Designing a minibinder against a DUF3788 protein

The target is a DUF3788 domain-containing protein from Bacillota, and the sequence used here may be a single domain of it.

Target sequence: MENIKREELEKLVEIDKVNTFYNIVNEITKLYDMEQVWNNGGKKWTYEYKFRKSGKTLCAFYFKDNTLGFMIIFGKDERSKLEEIRNELSSDVLETYDNAQTYHDGKWVMFDITDNSILEDLKKLLLIKRKPNRK

Starting binder, 68 residues: EPFPFDLNDEESLFFALFWAEERVQDVSGEDAERLRAEAEELVALYREGEPVPLERLERLIRILISRQ

This is the structural model for those sequences.
């Protein structure tokens, strides 16, 4: 799928959410050298934007009308690592994490992104999944 | 073991397809290309808003689970 232009994103969400999306993408890009791929979002979403390396997904963003989501999946070992740093995470992030459903071998955590307020927590969660490979 | 997804639920269907897309990358051996092609076809139907053949998806997921 070709790159989705800002104008297309602005048709779905407020400009502030579009700016937040680009800021978070830029921050992740500074830490991780990975493929960044746009996909159609299917019935549930309009667009999907994934960070992947060697066929494995680090995280993904999802767009639909008035909604920007950020998804990260925690396997069994990663959930154990999260418990070790629980006291470093905000209550809002933990509430989202604790309410997320576990399917077979993964806990599927979808964050509703409205601004940059949880960005530093998101970086901590990504570190659980992968050590930065840039710089 | 019970089947881990409710494929008649839209959210569960989304997660099942995402899961299958990820797990098929771990498959090795002679069937690997066939299984990746099946996952790719099912995911493409979903991404284009087309009906997903749920029996095919269930069969694929059961194979992938058995190979873990």
């Amino acid at each position: 799928m070709e790159n989705i232009k800002r104008e297309e994103l602005e048709k779905l969400v407020e400009i502030d959410k579009v700016n937040t999306f680009y800021n978070i993408v830029n921050e992740i890009t500074k830490l991780y050298d990975m493929e960044q791929v746009w996909n159609n979002g299917g019935k549930k979403w309009t667009y999907e934007y994934k960070f992947r390396k060697s066929g494995k997904t680090l995280c993904a963003f999802y767009f639909k009308d008035n909604t920007l989501g950020f998804m990260i999946i925690f396997g069994k070992d990663e959930r154990s690592k999260l418990e070790e740093i629980r006291n470093e995470l905000s209550s809002d992030v933990l509430e989202t994490y604790d309410n997320a459903q576990t399917y077979h071998d993964g806990k599927w955590v979808m964050f509703d992104i409205t601004d940059n307020s949880i960005l530093e927590d998101l970086k901590k969660l990504l570190l659980i999944k992968r050590k930065p490979n840039r710089k | 073991e019970p089947f881990p997804f409710d494929l008649n639920d839209e959210e569960s269907l989304f997660f099942a397809l995402f899961w299958a897309e990820e797990r098929v990358q771990d498959v090795s051996g002679e069937d690997a290309e066939r299984l990746r092609a099946e996952a790719e076809e099912l995911v493409a139907l979903y991404r284009e808003g087309e009906p997903v053949p749920l029996e095919r998806l269930e069969r694929l997921i059961r194979i992938l689970i058995s190979r873990q």

The site spans strands and loops of the target. Lysines run through it (Lys43, Lys44, Lys50, Lys56), alongside Arg52, the acids Glu48 and Asp105, and a group of aromatic and nonpolar residues (Tyr62, Met71, Tyr103, Trp108). The binder has three helices and meets the site mainly with the first.

Every structure and binding effect described here is computed, and none is measured. Each variant is compared with its parent, the best design so far. Edits are always in the binder, and the residues they touch belong to the target.

1. Do E10D, E22L and R23F together favour binding? Glu10 forms a salt bridge with Lys43, Glu22 hydrogen-bonds to Thr57, and Arg23 pairs with Asp105 while lying near the like-charged Lys56. They are predicted to disfavour it strongly, and no reliable pose emerges. Leucine and phenylalanine cannot supply those side-chain bonds, which may matter, though no edit can be singled out.

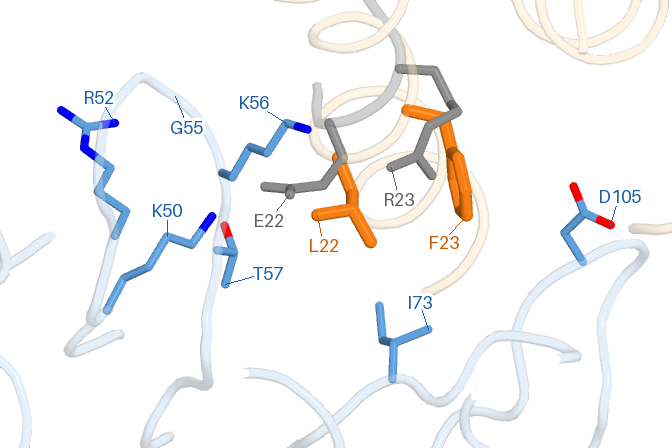
E22L and R23F near Lys56, Thr57 and Asp105, with old side chains gray, new ones orange and target residues blue. Only one of the repeated predictions is pictured each time, with dashes for its possible hydrogen bonds; some don't hold up in repeat predictions, and the text doesn't count them.

2. Do P4Y, S12L, Y46L and R47L strengthen or weaken the complex? Pro4 rests on His104, Ser12 grazes Tyr103, and Tyr46 lies against Gly42. Arg47 packs on Asn39 and Asn40 and pairs with the target's Glu48, close to Lys50. The set is predicted to weaken it greatly. The binder has no dependable placement, so the cause stays open.

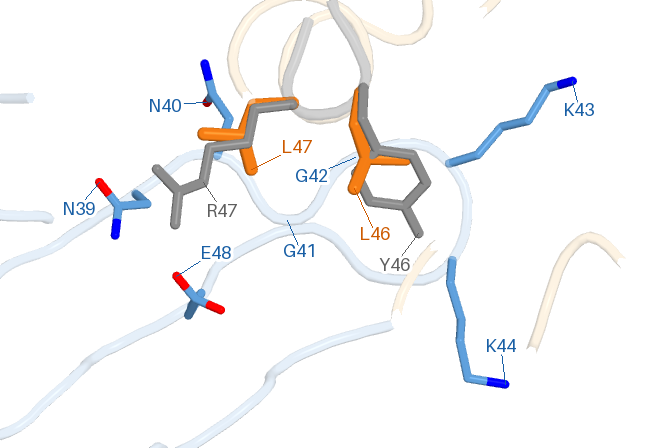
R47L and Y46L, overlaid on the parent's pose, near Asn39, Asn40, Gly42 and the target's Glu48.

3. Does binding improve with F5I, E11G, E21Q and I65Y? Phe5 packs on Tyr103, Glu11 brushes Lys44, Glu21 pairs with Lys50, and Ile65 touches His104. No, predicted binding declines sharply, and the pose is uncertain. Losing the charge opposite Lys50 could contribute, as could placing a flexible glycine in a helix.

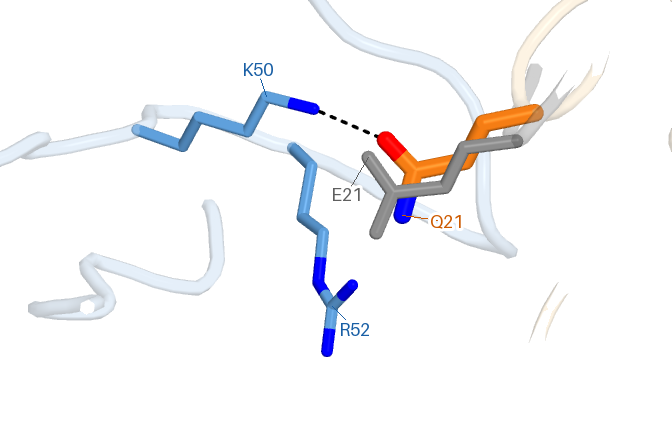
E21Q beside Lys50 and Arg52.

4. What does R47D do for binding, given that Arg47 touches Asn39 and Asn40 and pairs with the target's Glu48? It is predicted to disfavour binding. Asp47 keeps only the contact with Asn40, and the binder's Phe14 loses Lys44. An acid is probably a poor neighbour for the target's acidic Glu48.

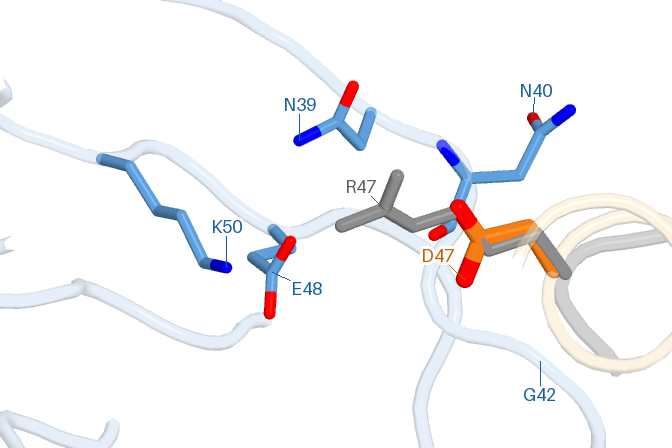
R47D with Asn39, Asn40 and the target's Glu48 and Lys50.

5. Phe14 packs against Lys44, Trp45, Tyr62 and Met71, so does F14N strengthen or weaken the complex? It weakens the modelled complex greatly, leaving no trustworthy pose. This edit stands alone, so the loss belongs to position 14. A small polar amide probably cannot replace a ring that covers so much nonpolar surface.

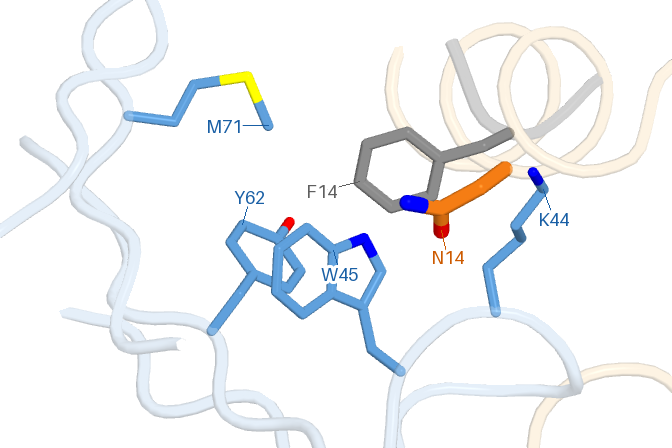
F14N among Lys44, Trp45, Tyr62 and Met71.

6. Is binding better with D26F, R47F and Q68N? Asp26 pairs with Lys56, Arg47 pairs with the target's Glu48, and Gln68 hydrogen-bonds to His104 and Asp105. No, predicted binding is far poorer, with no settled pose. Uncharged rings cannot form those salt bridges, but the variant does not reveal which edit costs most.

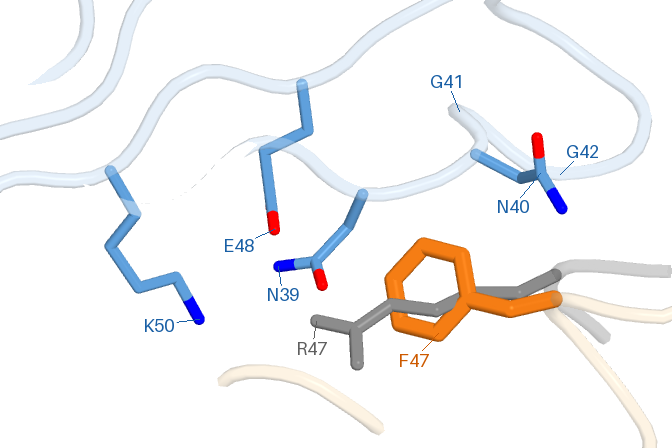
R47F near Asn39, Asn40 and the target's Glu48.

7. Do F14G, E22M, Q25R and Q68R favour or disfavour binding? Phe14 covers Tyr62 and Met71, Glu22 bonds to Thr57, Gln25 lies on Gly55, and Gln68 bonds to His104 and Asp105. They are predicted to disfavour it heavily, and the binder cannot be placed reliably. Removing the Phe14 ring might suffice, judging by variant 5, and an arginine near Lys56 may add repulsion.

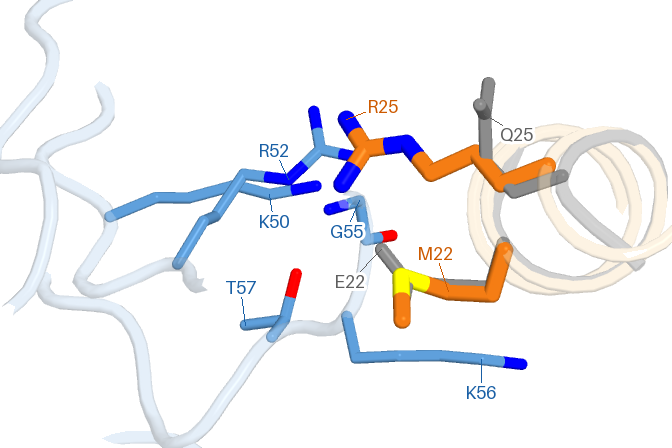
E22M and Q25R, overlaid on the parent's pose, near Gly55, Lys56 and Thr57.

8. The binder's Glu48 hydrogen-bonds to Asn40, so does E48D make the complex stronger or weaker? Neither, by prediction, and the parent stays. Asp48 makes the same bond, although Phe14 loses its contact with Lys44. Either length of acid seems able to reach Asn40.

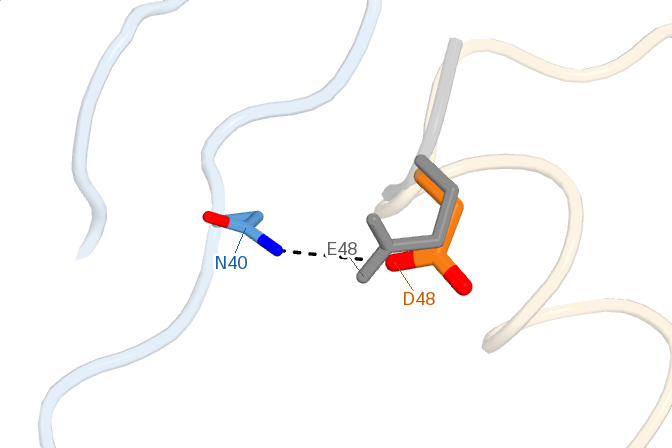
E48D beside Asn40.

9. Does binding improve with S12E, where Ser12 only grazes Tyr103? Yes, predicted binding improves, and this variant becomes the parent. Glu12 packs on Tyr103, and the binder's Trp19 now also packs against Asp105. The longer side chain probably reaches a ring that serine could scarcely touch, and glutamate also suits a helix better.

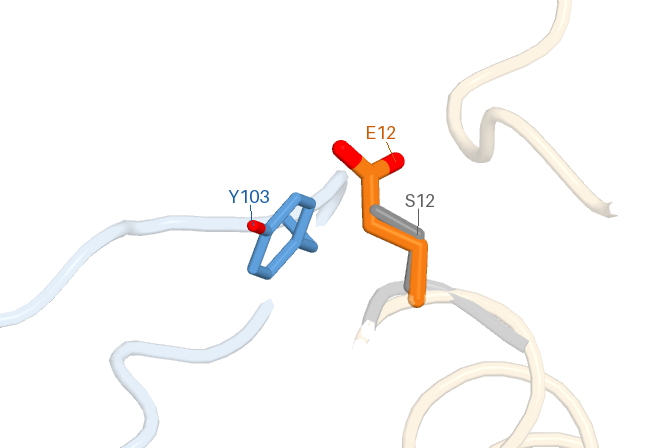
S12E beside Tyr103.

10. Asp26 forms a salt bridge with Lys56, so how does D26Y bear on binding? It is predicted to disfavour binding. Tyr26 packs on Lys56, and Phe15 gains Met71, but Trp19 no longer packs against Asp105. A ring laid along this lysine seems a poor substitute for an opposite charge.

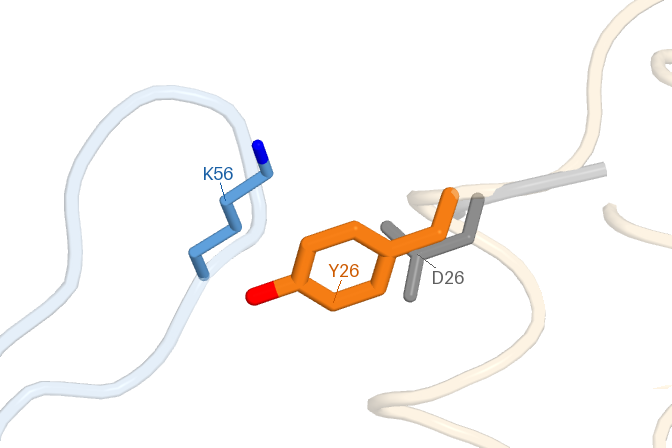
D26Y beside Lys56.

11. Do E10Q, E11D and E21W tighten or loosen the complex? Glu10 pairs with Lys43, Glu11 skims Lys44, and Glu21 pairs with Lys50. They are predicted to loosen it greatly, and no credible pose remains. Acids facing lysines are neutralised, and tryptophan adds bulk, so either change could be responsible.

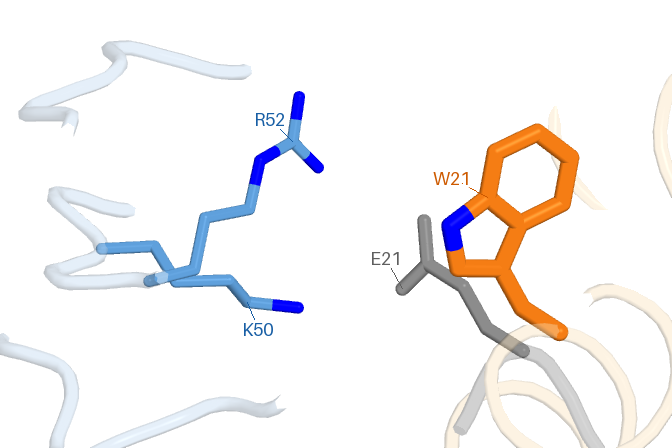
E21W near Lys50 and Arg52.

12. Is binding improved by F15M, F18Y, E22R and R47K? Phe15 packs on Tyr103 and Trp108, while Phe18 touches Lys50, Thr57, Met71, Ile73 and Trp108. Glu22 bonds to Thr57, and Arg47 pairs with the target's Glu48. No, predicted binding falls steeply, with the pose left unresolved. Arg22 would bring positive charge toward Lys50 and Lys56, and Tyr18 a hydroxyl into largely nonpolar surroundings, but neither is tested alone.

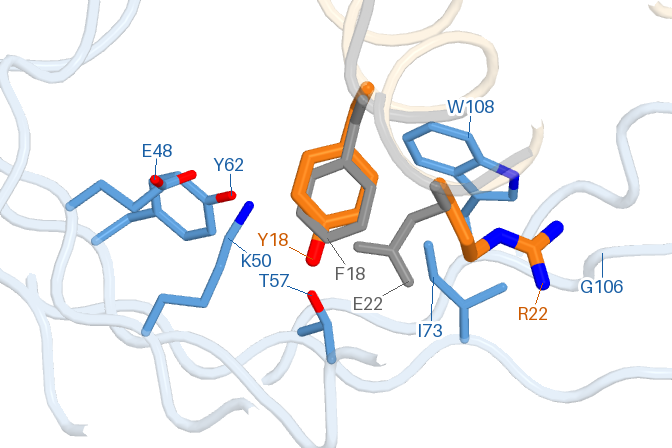
F18Y and E22R near Lys50, Thr57, Ile73 and Trp108.

13. Do E11Q, F15V and E22D favour binding? Glu11 only brushes Lys44, Phe15 packs on Tyr103 and Trp108, and Glu22 bonds to the side chain and backbone of Thr57. They are predicted to favour it, and all are carried forward. Gln11 hydrogen-bonds to Lys44, Val15 keeps both aromatic partners, and Asp22 bonds to Thr57 while packing on Lys56. Phe14 trades Trp45 for Trp108, Phe5 gains His104 and Gln25 gains Lys56, while Trp19 loses its packing on Asp105 and Gln68 its bond to His104. Smaller side chains may let the helix settle differently, though the credit is shared.

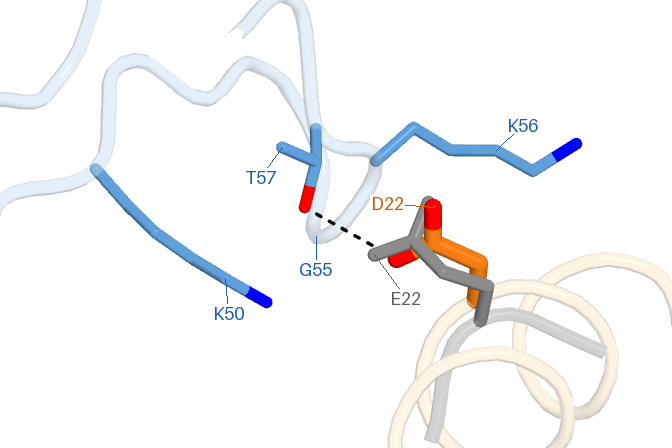
E22D near Lys56 and Thr57.

14. Do P4Y, Q11L and D26W strengthen or weaken the complex? Pro4 rests on His104, Gln11 bonds to Lys44, and Asp26 pairs with Lys56. They weaken the modelled complex greatly. Tyr4 still touches His104, but Leu11 hardly reaches Lys44 and Trp26 merely packs on Lys56. Phe14 also loses Trp108, and Trp19 its bond to Asp105. Giving up polar partners for the lysines is a likely cost, consistent with variant 10.

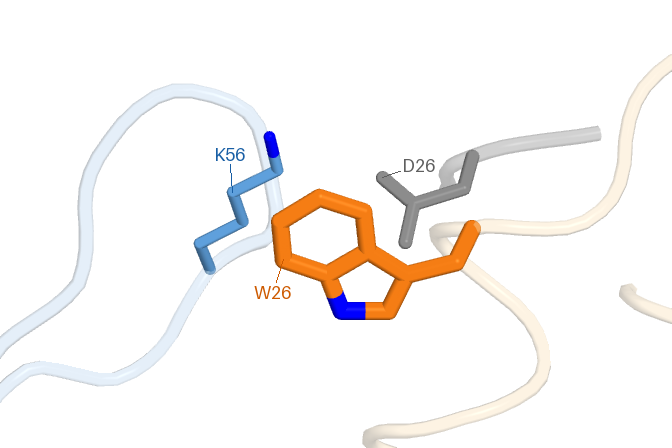
D26W beside Lys56.

15. Does binding improve with D9N, R23E, Q25A and E48D? In this parent, the binder's Asp9 and Glu48 have no lasting target contact, Arg23 sits near the like-charged Lys56, and Gln25 packs on Gly55 and Lys56. Yes, predicted binding improves, and this becomes the parent. Asn9 stays clear of the target, Glu23 grazes Lys56, Ala25 keeps the packing, and Asp48 bonds to Asn40. Glu21 now packs on Arg52, while Asp22 gains a salt bridge to Arg52 and a backbone hydrogen bond to Lys56. Relieving repulsion and trimming bulk may help the helix fit this basic stretch, but no edit is isolated.

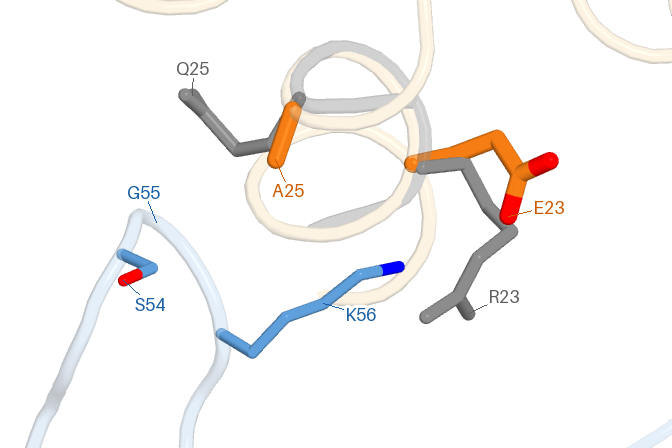
Q25A and R23E near Ser54, Gly55 and Lys56.

16. Does R47Y favour or disfavour binding? Arg47 keeps its earlier partners and, in this parent, also shares a backbone hydrogen bond with Gly42. The edit is predicted to disfavour binding. Tyr47 bonds to Asn39, Asn40 and the target's Glu48, and Phe18 picks up Lys50, Thr57 and Met71. Yet the salt bridge, the Gly42 bond and the bond from Asp48 to Asn40 all disappear. The rigid ring may shift how the second helix sits.

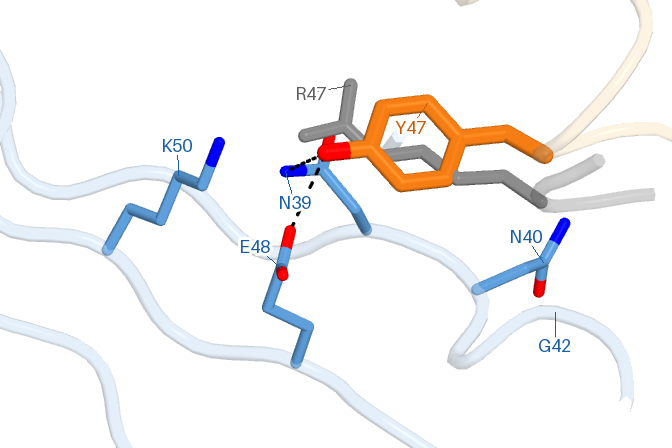
R47Y with Asn39, Asn40, Gly42 and the target's Glu48.

17. What do F14M, R47Y, D48M and G49E do to the strength of the complex? Phe14 packs on Tyr62, Met71 and Trp108, Arg47 bonds to Gly42 and the target's Glu48, Asp48 bonds to Asn40, and Gly49 has no regular partner. They are predicted to weaken it greatly. Met14 only skims Met71 and Trp108, Tyr47 bonds much as in variant 16, Met48 loses Asn40, and Glu49 grazes Gly42. Glu21 and Asp22 both lose Arg52. Thinner packing at position 14 plausibly adds to the cost of R47Y.

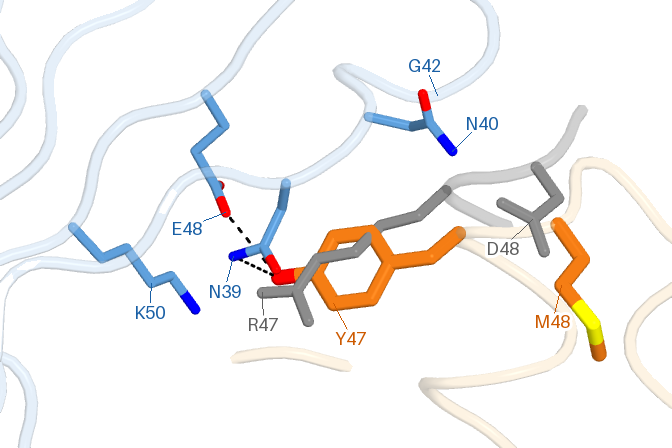
R47Y and D48M near Asn39, Asn40 and the target's Glu48.

18. Does binding improve with R47G, where Arg47 touches Asn39, Asn40, Gly42 and the target's Glu48 and lies close to Lys50? No, predicted binding is on a par, and the parent stays. Gly47 keeps only the backbone bond to Gly42. Phe18 gains Lys50, Thr57 and Met71, while Trp19 loses its bond to Asp105. The arginine side chain thus seems dispensable, perhaps because repulsion from Lys50 offsets its salt bridge. Aspartate and tyrosine may therefore cost more through what they add than what they remove.

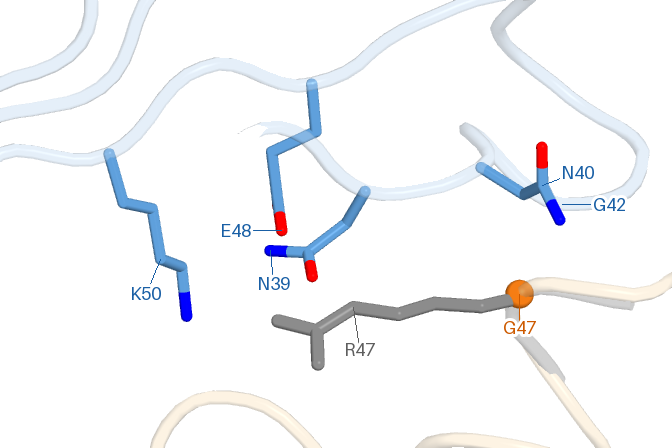
R47G near Asn40, Gly42 and the target's Glu48 and Lys50.

The best design overall is variant 15, which carries D9N, E11Q, S12E, F15V, E22D, R23E, Q25A and E48D. Its interface is modelled with confidence, and its predicted binding is far better than that of the starting binder.

Final sequence: EPFPFDLNNEQELFVALFWAEDEVADVSGEDAERLRAEAEELVALYRDGEPVPLERLERLIRILISRQ

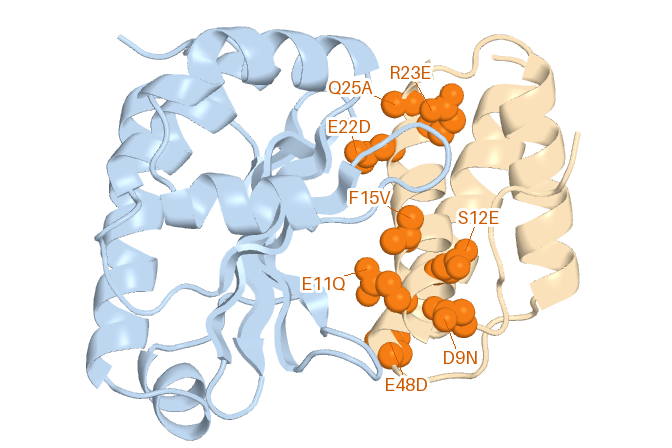
The final complex, with the target pale blue, the binder pale orange and side chains that differ from the start as orange spheres.

What, then, does this target want? The predictions favour a first helix with a nonpolar core: phenylalanine at binder position 14 against Tyr62, Met71 and Trp108, supported by Val15, Phe18 and Trp19. Beside that core, they favour glutamate at 12 to reach Tyr103. They also favour acids at 21, 22 and 26 facing Lys50, Arg52 and Lys56. A hydrogen-bonding residue at 11, an acid at 23 and a small residue at 25 belong to improved designs, though each arrives with other edits. On the second helix, either acid serves at 48 opposite Asn40, and position 47 accepts arginine or glycine.

The predictions argue against a small polar residue at 14, a ring replacing the acid at 26, and aspartate or tyrosine at 47. Less directly, they discourage positive charge on the binder near the target's Lys56.